Antibody Fv variants against a DUF1934 domain-containing protein from Mitsuokella

Target sequence: MSEKKPVIVKVRGSWQDAQGQKDSIRTVAKGHHYFHRGKHYVIYEDETVQEGSKVSTVLKIDGGMMTLLRKGILEQEQRFEKGCEHTSIYRTPYGNIDLSVRTEALTVDYGEVAGRIDVRYGLWVNGAFQSQNRLHIEVEEDRGA

Starting Fv, numbered sequentially along its heavy (H:) and light (L:) chains: VH: QVQLQESGPGLVAPSQSLSITCTVSGFSRTNYGLNWVRQPPGKGLEWLGMIFPQNIKMYNSALKSRLSISKDNSKSQVFLKMNSLHTDDTARYYCARDRGVHLYYWGQGTTLTVSS VL: DIVLTQSPASLSASVGETVTITCRASGNLNNRLAWYQQKQGKSPQLLVYYGNKLADGVPSRFSGSGSGTQYSLKINSLQPEDFGSYYCQHLYLEDSTFGGGTKLEIK

A model of the two together, with the target as the first chain:
Amino acid sequence: MSEKKPVIVKVRGSWQDAQGQKDSIRTVAKGHHYFHRGKHYVIYEDETVQEGSKVSTVLKIDGGMMTLLRKGILEQEQRFEKGCEHTSIYRTPYGNIDLSVRTEALTVDYGEVAGRIDVRYGLWVNGAFQSQNRLHIEVEEDRGA
Amino acid sequence: QVQLQESGPGLVAPSQSLSITCTVSGFSRTNYGLNWVRQPPGKGLEWLGMIFPQNIKMYNSALKSRLSISKDNSKSQVFLKMNSLHTDDTARYYCARDRGVHLYYWGQGTTLTVSS
Amino acid sequence: DIVLTQSPASLSASVGETVTITCRASGNLNNRLAWYQQKQGKSPQLLVYYGNKLADGVPSRFSGSGSGTQYSLKINSLQPEDFGSYYCQHLYLEDSTFGGGTKLEIK
Repeated sequence: MSEKKPVIVKVRGSWQDAQGQKDSIRTVAKGHHYFHRGKHYVIYEDETVQEGSKVSTVLKIDGGMMTLLRKGILEQEQRFEKGCEHTSIYRTPYGNIDLSVRTEALTVDYGEVAGRIDVRYGLWVNGAFQSQNRLHIEVEEDRGA
Repeated sequence: QVQLQESGPGLVAPSQSLSITCTVSGFSRTNYGLNWVRQPPGKGLEWLGMIFPQNIKMYNSALKSRLSISKDNSKSQVFLKMNSLHTDDTARYYCARDRGVHLYYWGQGTTLTVSS
Repeated sequence: DIVLTQSPASLSASVGETVTITCRASGNLNNRLAWYQQKQGKSPQLLVYYGNKLADGVPSRFSGSGSGTQYSLKINSLQPEDFGSYYCQHLYLEDSTFGGGTKLEIK
């Protein structure tokens, strides 16, 4: 396991639902990177002011797959692999949701600590199509401290 | 302090489309959802739908074909869109913030009248 | 789909009385049930969540009970400010829904 290094994680999600409605979200968070057994690990936490709403996220990345793990008020393990369908259970305060992800494209451009991941995928929620999604992740070294 | 304010057109004609905006002031970031609820004059509360993290949306099954919820995080706004309006859609429309099992912040609501 | 049936639909009572309002579900709610009070011309306000948990600032004369498909809201020693409408609610994905309401009137 490499030494953990501080990073800035920029996540941009965008999607278009079945009715053509488009939306996006942007997250910027501080986290840590390490490299272990051929994989990049990026750990970050969403800051929140509401009790019980904290979510810890781990991205596990190699050249052919990304796994997103969330712990806290939202619990999830979602795999993204080009040309594959992966199912998971998304545990939320609202109940458990069956997710199916069909990954159409995955691009990983990762150096030693910093990198970029781009994912395009279809999302099914409890068996029904919800949206066509894109996830863009940039990881940069945190040199401000 | 989270505050919610609904705004909408007030009066629309039948067969038209509705867009109501919920403006969220204070903290815009949360891992909980935003819900839409309506109340026709003199009648009970009706849950319309919600939006929560990963842009996951859930809708009242009886109205699902006419509803769309979206958001603009840069403006801290959530939108309720409803098409093919009927006079029965006349109601006070609320947005409300949840904590998973209950709605704990409610806006004051905005009245929509659907009339020729 | 989950259906919530509140009873009674209306209720008349005097100040100082104790009343109970019931909410029956068509399926197991796993305690995901909340109670709201709505006074005339106002937004609903949370009273009880997760079946039996009292919301902050709500007087202790309010209490929730029940499990599974049967839930109740009890109001001990009614006060003048308690008259209004009461709603139960299940918040759970597409099954989210309100009961039909109970109007509590002064006798």

Nothing here is measured experimentally; all structures and binding effects are computed predictions.

1. L:Tyr92Phe makes no clear difference to predicted complex formation. In CDR-L3, phenylalanine lies against target Tyr94 and Gly95 just as tyrosine does, which suggests that the hydroxyl is dispensable. The starting Fv remains the best design so far.

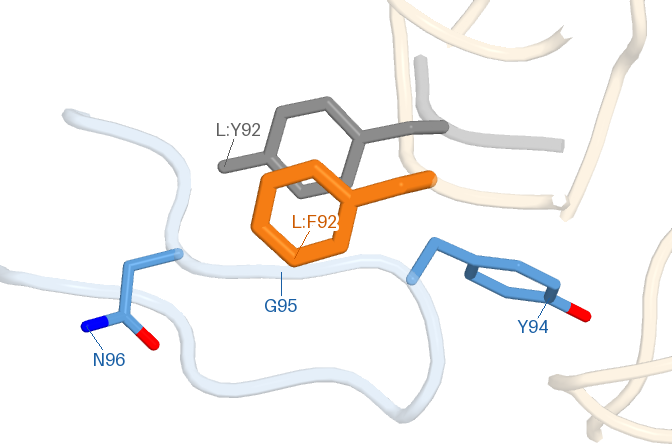
L:Tyr92Phe, with the old side chain in gray, the new one in orange, and target Tyr94, Gly95 and Asn96 in blue. Only one of the repeated predictions is pictured each time, with dashes for its possible hydrogen bonds; the text follows the consensus of the predictions, so the two can differ.

2. After H:Asp98Phe/H:Val101Leu, the binder is predicted to bind tighter. In CDR-H3, H:Phe98 gives up the aspartate's hydrogen bond to target Tyr94 but still rests against that residue, while the longer H:Leu101 reaches target Pro93, which valine only grazes. The H:Gly100 backbone also gains a hydrogen bond to target Tyr94. Nonpolar side chains plausibly suit these two target rings, though neither substitution can be credited alone. Both are carried forward.

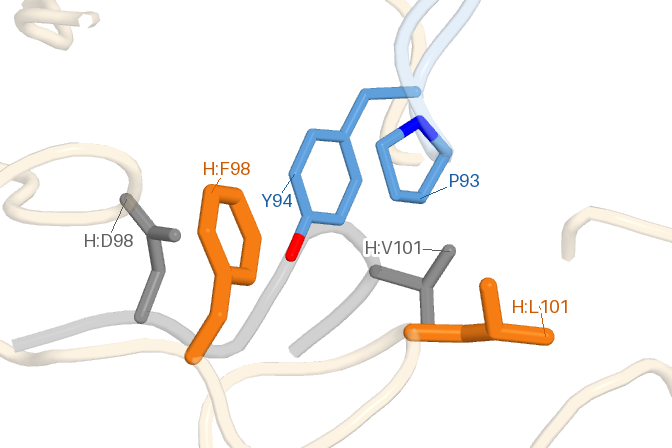
H:Asp98Phe/H:Val101Leu beside target Pro93 and Tyr94.

3. The H:Asn55Gly variant's affinity is estimated to be far higher than that of the best design so far. This CDR-H2 position loses most of its contact with target Trp15, and the binder shifts on the target. H:Asn31 gains a hydrogen bond to the target Glu47 backbone, H:Gln54 gains one to target Tyr90, and framework H:Ser68 meets target Gln19. Glycine's small size and backbone freedom may let the Fv settle into a better fit. The substitution is kept.

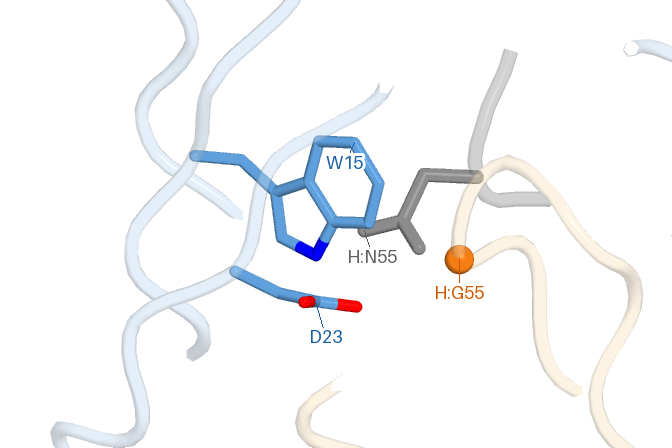
H:Asn55Gly with target Trp15 and Asp23.

4. H:Asn31Ile/H:Arg97Lys brings a large predicted loss in complex formation. In CDR-H1, H:Asn31 hydrogen-bonds to the target Glu47 backbone and touches target Thr48 and Glu51, whereas isoleucine finds no lasting contact. In CDR-H3, lysine keeps the charge of H:Arg97 but loses its salt bridge to target Glu51, perhaps for lack of arginine's reach. The binder also shifts. Either substitution could be responsible, and neither is kept.

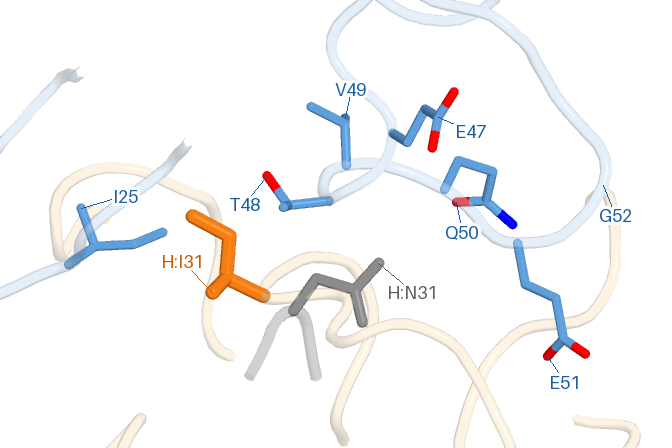
H:Asn31Ile with target Ile25 and the stretch from Glu47 to Gly52.

5. After L:Tyr92Leu, the binder is expected to bind more loosely. The tyrosine covers target Tyr94 and Gly95, while leucine only brushes Tyr94. A branched side chain may be a poor replacement for a flat ring in this loop as it stands. The hydrogen bond from H:Asn31 to target Glu47 also disappears, and the variant is dropped.

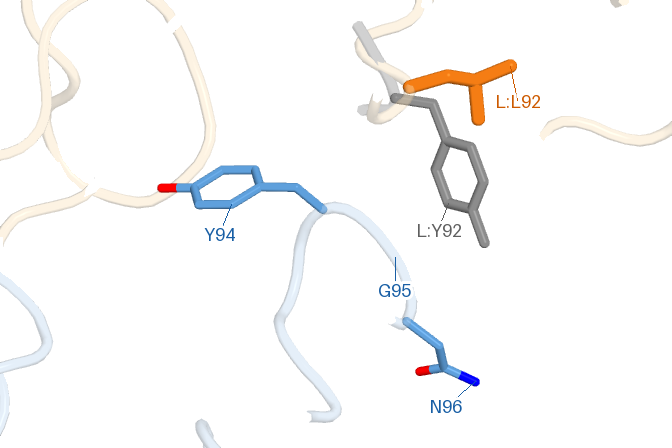
L:Tyr92Leu with target Tyr94, Gly95 and Asn96.

6. The H:Phe52Trp variant's estimated affinity is lower than that of the best design so far. The larger CDR-H2 ring retains target Tyr94 and Ile97 and adds Tyr90 and Thr92, but H:Asn31 loses its bond to target Glu47. Extra contact brings no benefit here, possibly because the bulk disturbs the fit elsewhere. H:Phe52 stays.

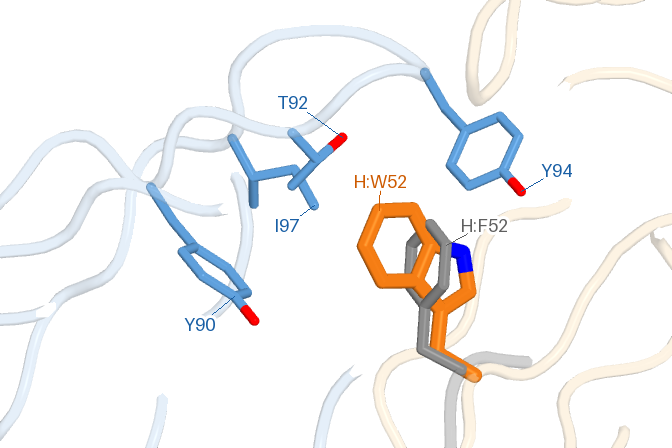
H:Phe52Trp among target Tyr90, Thr92, Tyr94 and Ile97.

7. H:Lys57Ser leaves predicted complex formation about the same. Serine loses this CDR-H2 position's salt bridge to target Asp17 but preserves its backbone hydrogen bond to target Gln130. New hydrogen bonds, from H:Gln54 to the target Val49 backbone and from the H:Gly55 backbone to target Gln130, may compensate. The substitution is not adopted.

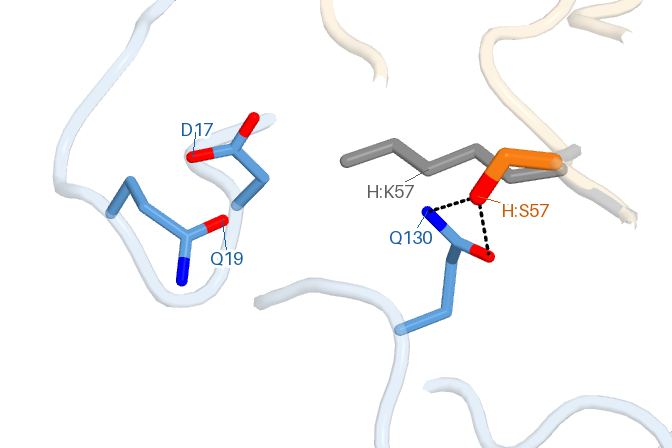
H:Lys57Ser with target Asp17, Gln19 and Gln130.

8. After H:Asn31Pro, the binder is predicted to bind much as before. Proline exchanges the asparagine's contacts with target Glu47, Thr48 and Glu51 for nonpolar contact with target Ile25. The hydrogen bond to Glu47 therefore seems replaceable, and its loss alone is unlikely to explain the earlier setbacks. H:Asn31 is retained.

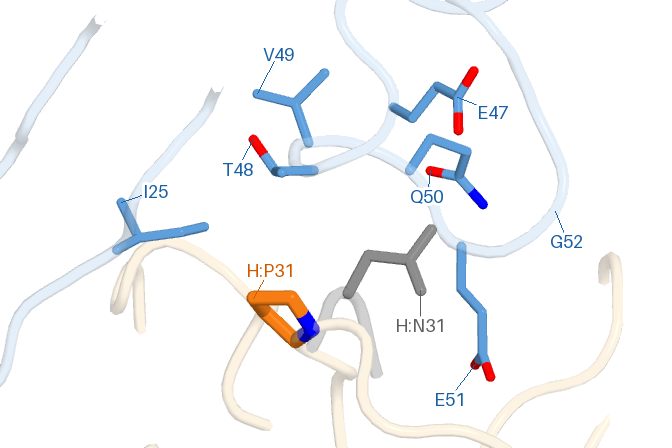
H:Asn31Pro with target Ile25 and the stretch from Glu47 to Gly52.

9. The L:Leu93Tyr variant's computed affinity falls below that of the best design so far. This CDR-L3 leucine lies along target Tyr94, Gly95, Asn96 and Ile97, whereas tyrosine holds only Asn96. The long, rigid ring probably cannot fit where leucine does. H:Asn31 also loses contact with target Glu47 and Thr48, and the variant is set aside.

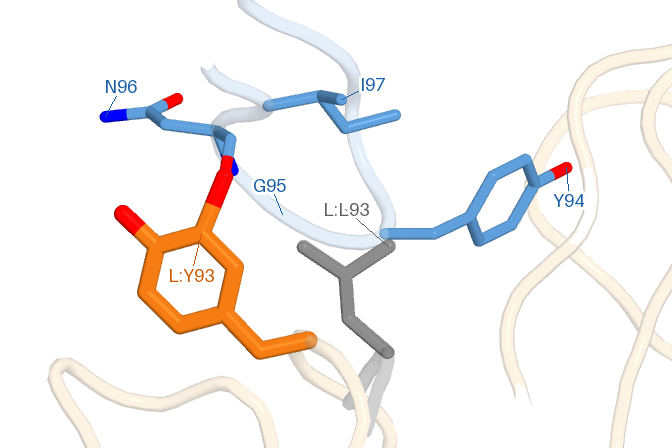
L:Leu93Tyr alongside target Tyr94, Gly95, Asn96 and Ile97.

10. For H:Phe52Trp/H:Arg97Thr, the predicted consequence is a large loss in complex formation. Tryptophan keeps target Tyr94 and trades Ile97 for Thr92. The short, neutral threonine loses the salt bridge to target Glu51 and makes no stable contact. Since H:Phe52Trp alone costs less, removing the arginine probably adds to the damage. Neither substitution is kept.

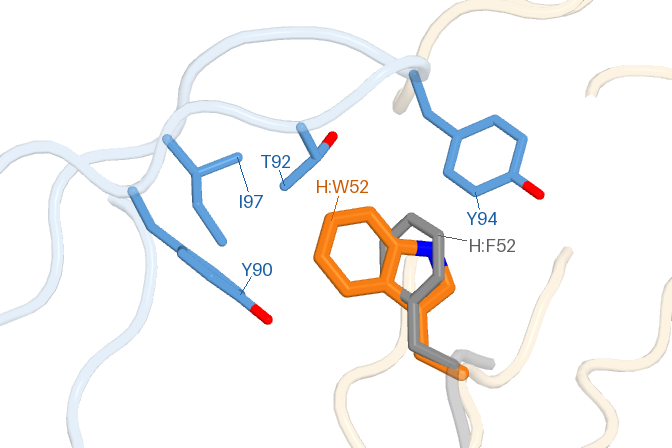
H:Phe52Trp with target Tyr90, Thr92, Tyr94 and Ile97.

11. After L:Tyr92Arg, modelled binding is looser. Arginine only skims target Tyr94 and Gly95, and neighboring L:Leu93 loses contact with target Asn96. A flexible, charged side chain seems less suited than a ring to this uncharged patch. The tyrosine stays.

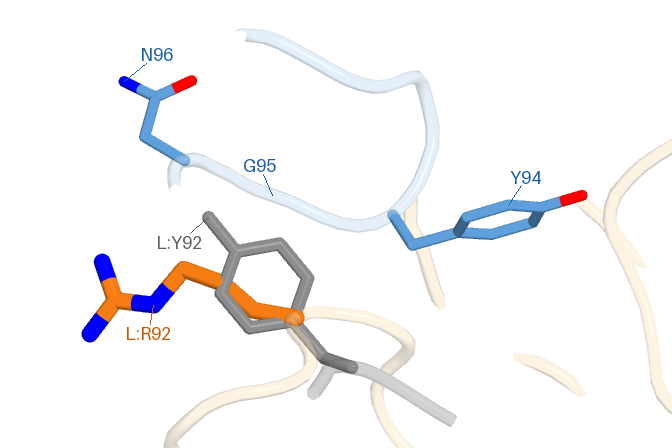
L:Tyr92Arg with target Tyr94, Gly95 and Asn96.

12. The H:Leu101Gly variant's affinity is estimated to be far below that of the best design so far. Without its side chain, this position hardly reaches target Pro93 and Tyr94. Other losses include the salt bridge between framework H:Lys71 and target Asp23. The result suggests that leucine's nonpolar cover over the two rings helps anchor the Fv, and H:Leu101 is retained.

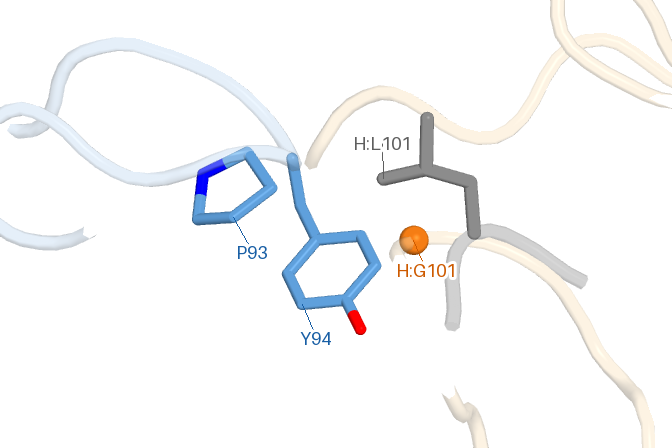
H:Leu101Gly beside target Pro93 and Tyr94.

13. L:Tyr92Trp has little predicted effect on complex formation. Tryptophan preserves the contacts with target Tyr94 and Gly95, as phenylalanine does in variant 1. The position appears to accept aromatic rings of different sizes without rewarding a larger one. The best design so far is unchanged.

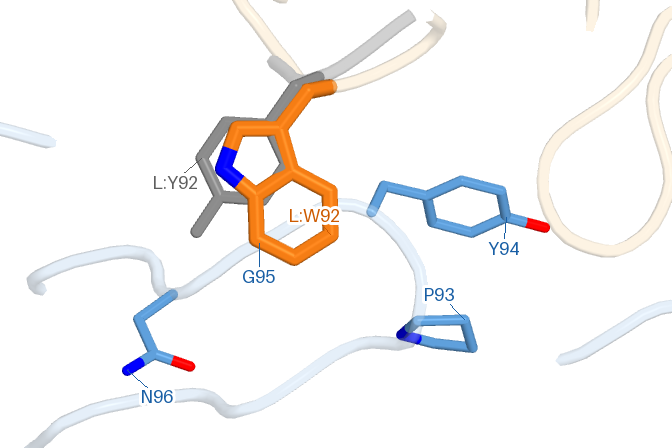
L:Tyr92Trp with target Pro93, Tyr94, Gly95 and Asn96.

14. After L:Tyr92Leu/L:Glu94Pro, the binder is expected to bind about as before. Leucine again makes only glancing contact with target Tyr94 and Gly95, and proline gives up the glutamate's faint contact with target Asn126. Because L:Tyr92Leu alone is unfavorable, proline appears to offset it, perhaps by stiffening CDR-L3; the contacts do not explain the recovery. The pair is not carried forward.

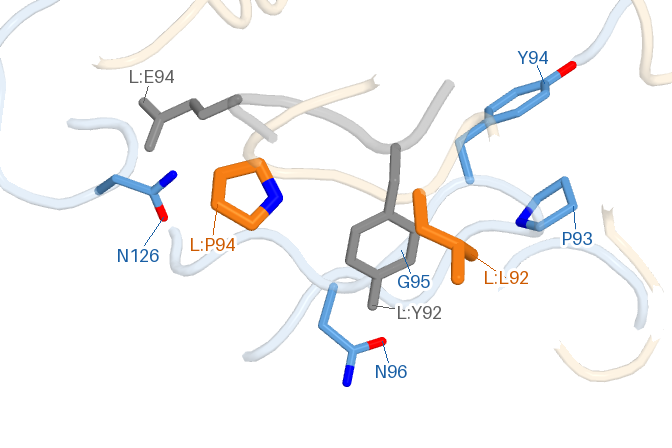
L:Tyr92Leu/L:Glu94Pro with target Pro93 through Asn96, and Asn126.

15. The H:Gly33Val variant's predicted affinity is higher than that of the best design so far. This CDR-H1 glycine has no persistent target contact, whereas valine sits against target Tyr94. H:Pro53 also gains contact with target Val49, while H:Ser70 loses a hydrogen bond to target Asp17. A compact nonpolar side chain probably fills spare room beside the tyrosine. The substitution is kept.

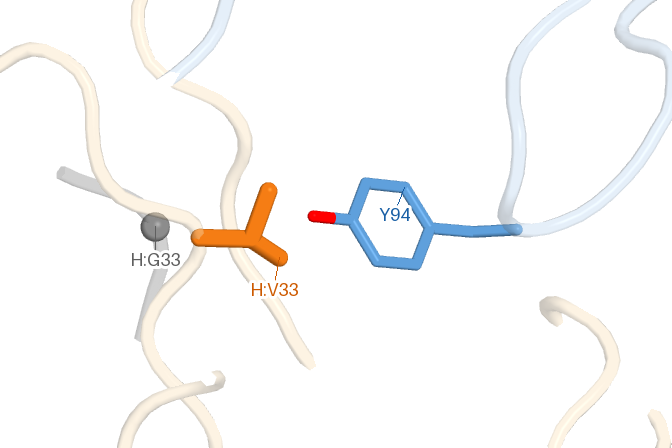
H:Gly33Val beside target Tyr94.

16. H:Gly100Tyr makes no appreciable difference to computed complex formation. The glycine's backbone hydrogen bond to target Tyr94 is lost, as is that of L:Leu93, and the new CDR-H3 ring finds no steady partner. The contacts leave it unclear why this is tolerated. H:Gly100 stays.

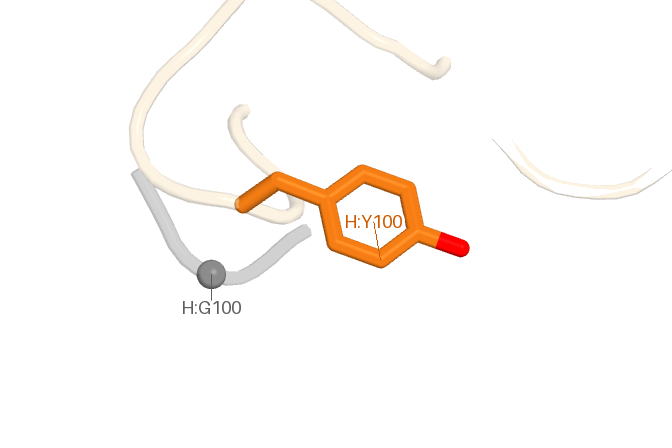
H:Gly100Tyr, with no target residue near enough to be drawn.

The best design overall is variant 15, which carries H:Gly33Val/H:Asn55Gly/H:Asp98Phe/H:Val101Leu. It is predicted to bind far better than the starting Fv, and its interface is modelled with confidence.

Final sequence: VH: QVQLQESGPGLVAPSQSLSITCTVSGFSRTNYVLNWVRQPPGKGLEWLGMIFPQGIKMYNSALKSRLSISKDNSKSQVFLKMNSLHTDDTARYYCARFRGLHLYYWGQGTTLTVSS VL: DIVLTQSPASLSASVGETVTITCRASGNLNNRLAWYQQKQGKSPQLLVYYGNKLADGVPSRFSGSGSGTQYSLKINSLQPEDFGSYYCQHLYLEDSTFGGGTKLEIK

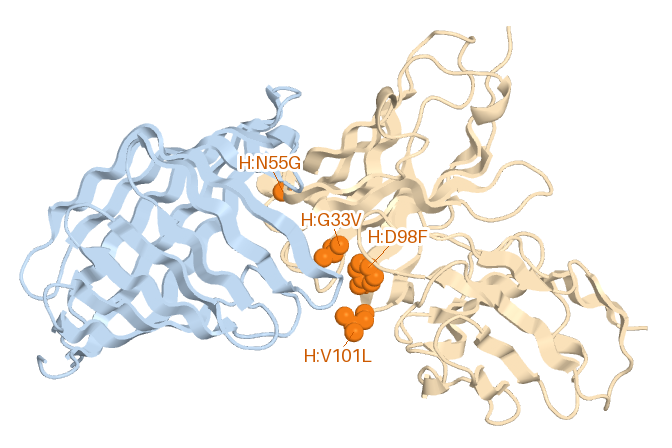
The final complex, with the target in pale blue, the binder in pale orange, and side chains that differ from the start as orange spheres.

The predictions favor a close-fitting, largely nonpolar enclosure around the target's Pro93–Tyr94 loop and nearby Ile97. It comes from compact H:Val33, aromatic H:Phe52 and H:Phe98, and the leucines H:Leu101 and L:Leu93, with any of tyrosine, phenylalanine or tryptophan at L:92. Around this core, they favor glycine at H:55 and probably arginine at H:97 to pair with target Glu51, although that arginine is only ever replaced alongside another residue. H:31, H:57 and H:100 each tolerate the single substitution tried there.

The predictions argue against larger rings at H:52 or L:93, stripping the side chain from H:101, and placing arginine at L:92, or leucine unless L:Pro94 accompanies it. Fit around target Tyr94 appears to matter more than added bulk or any one peripheral hydrogen bond.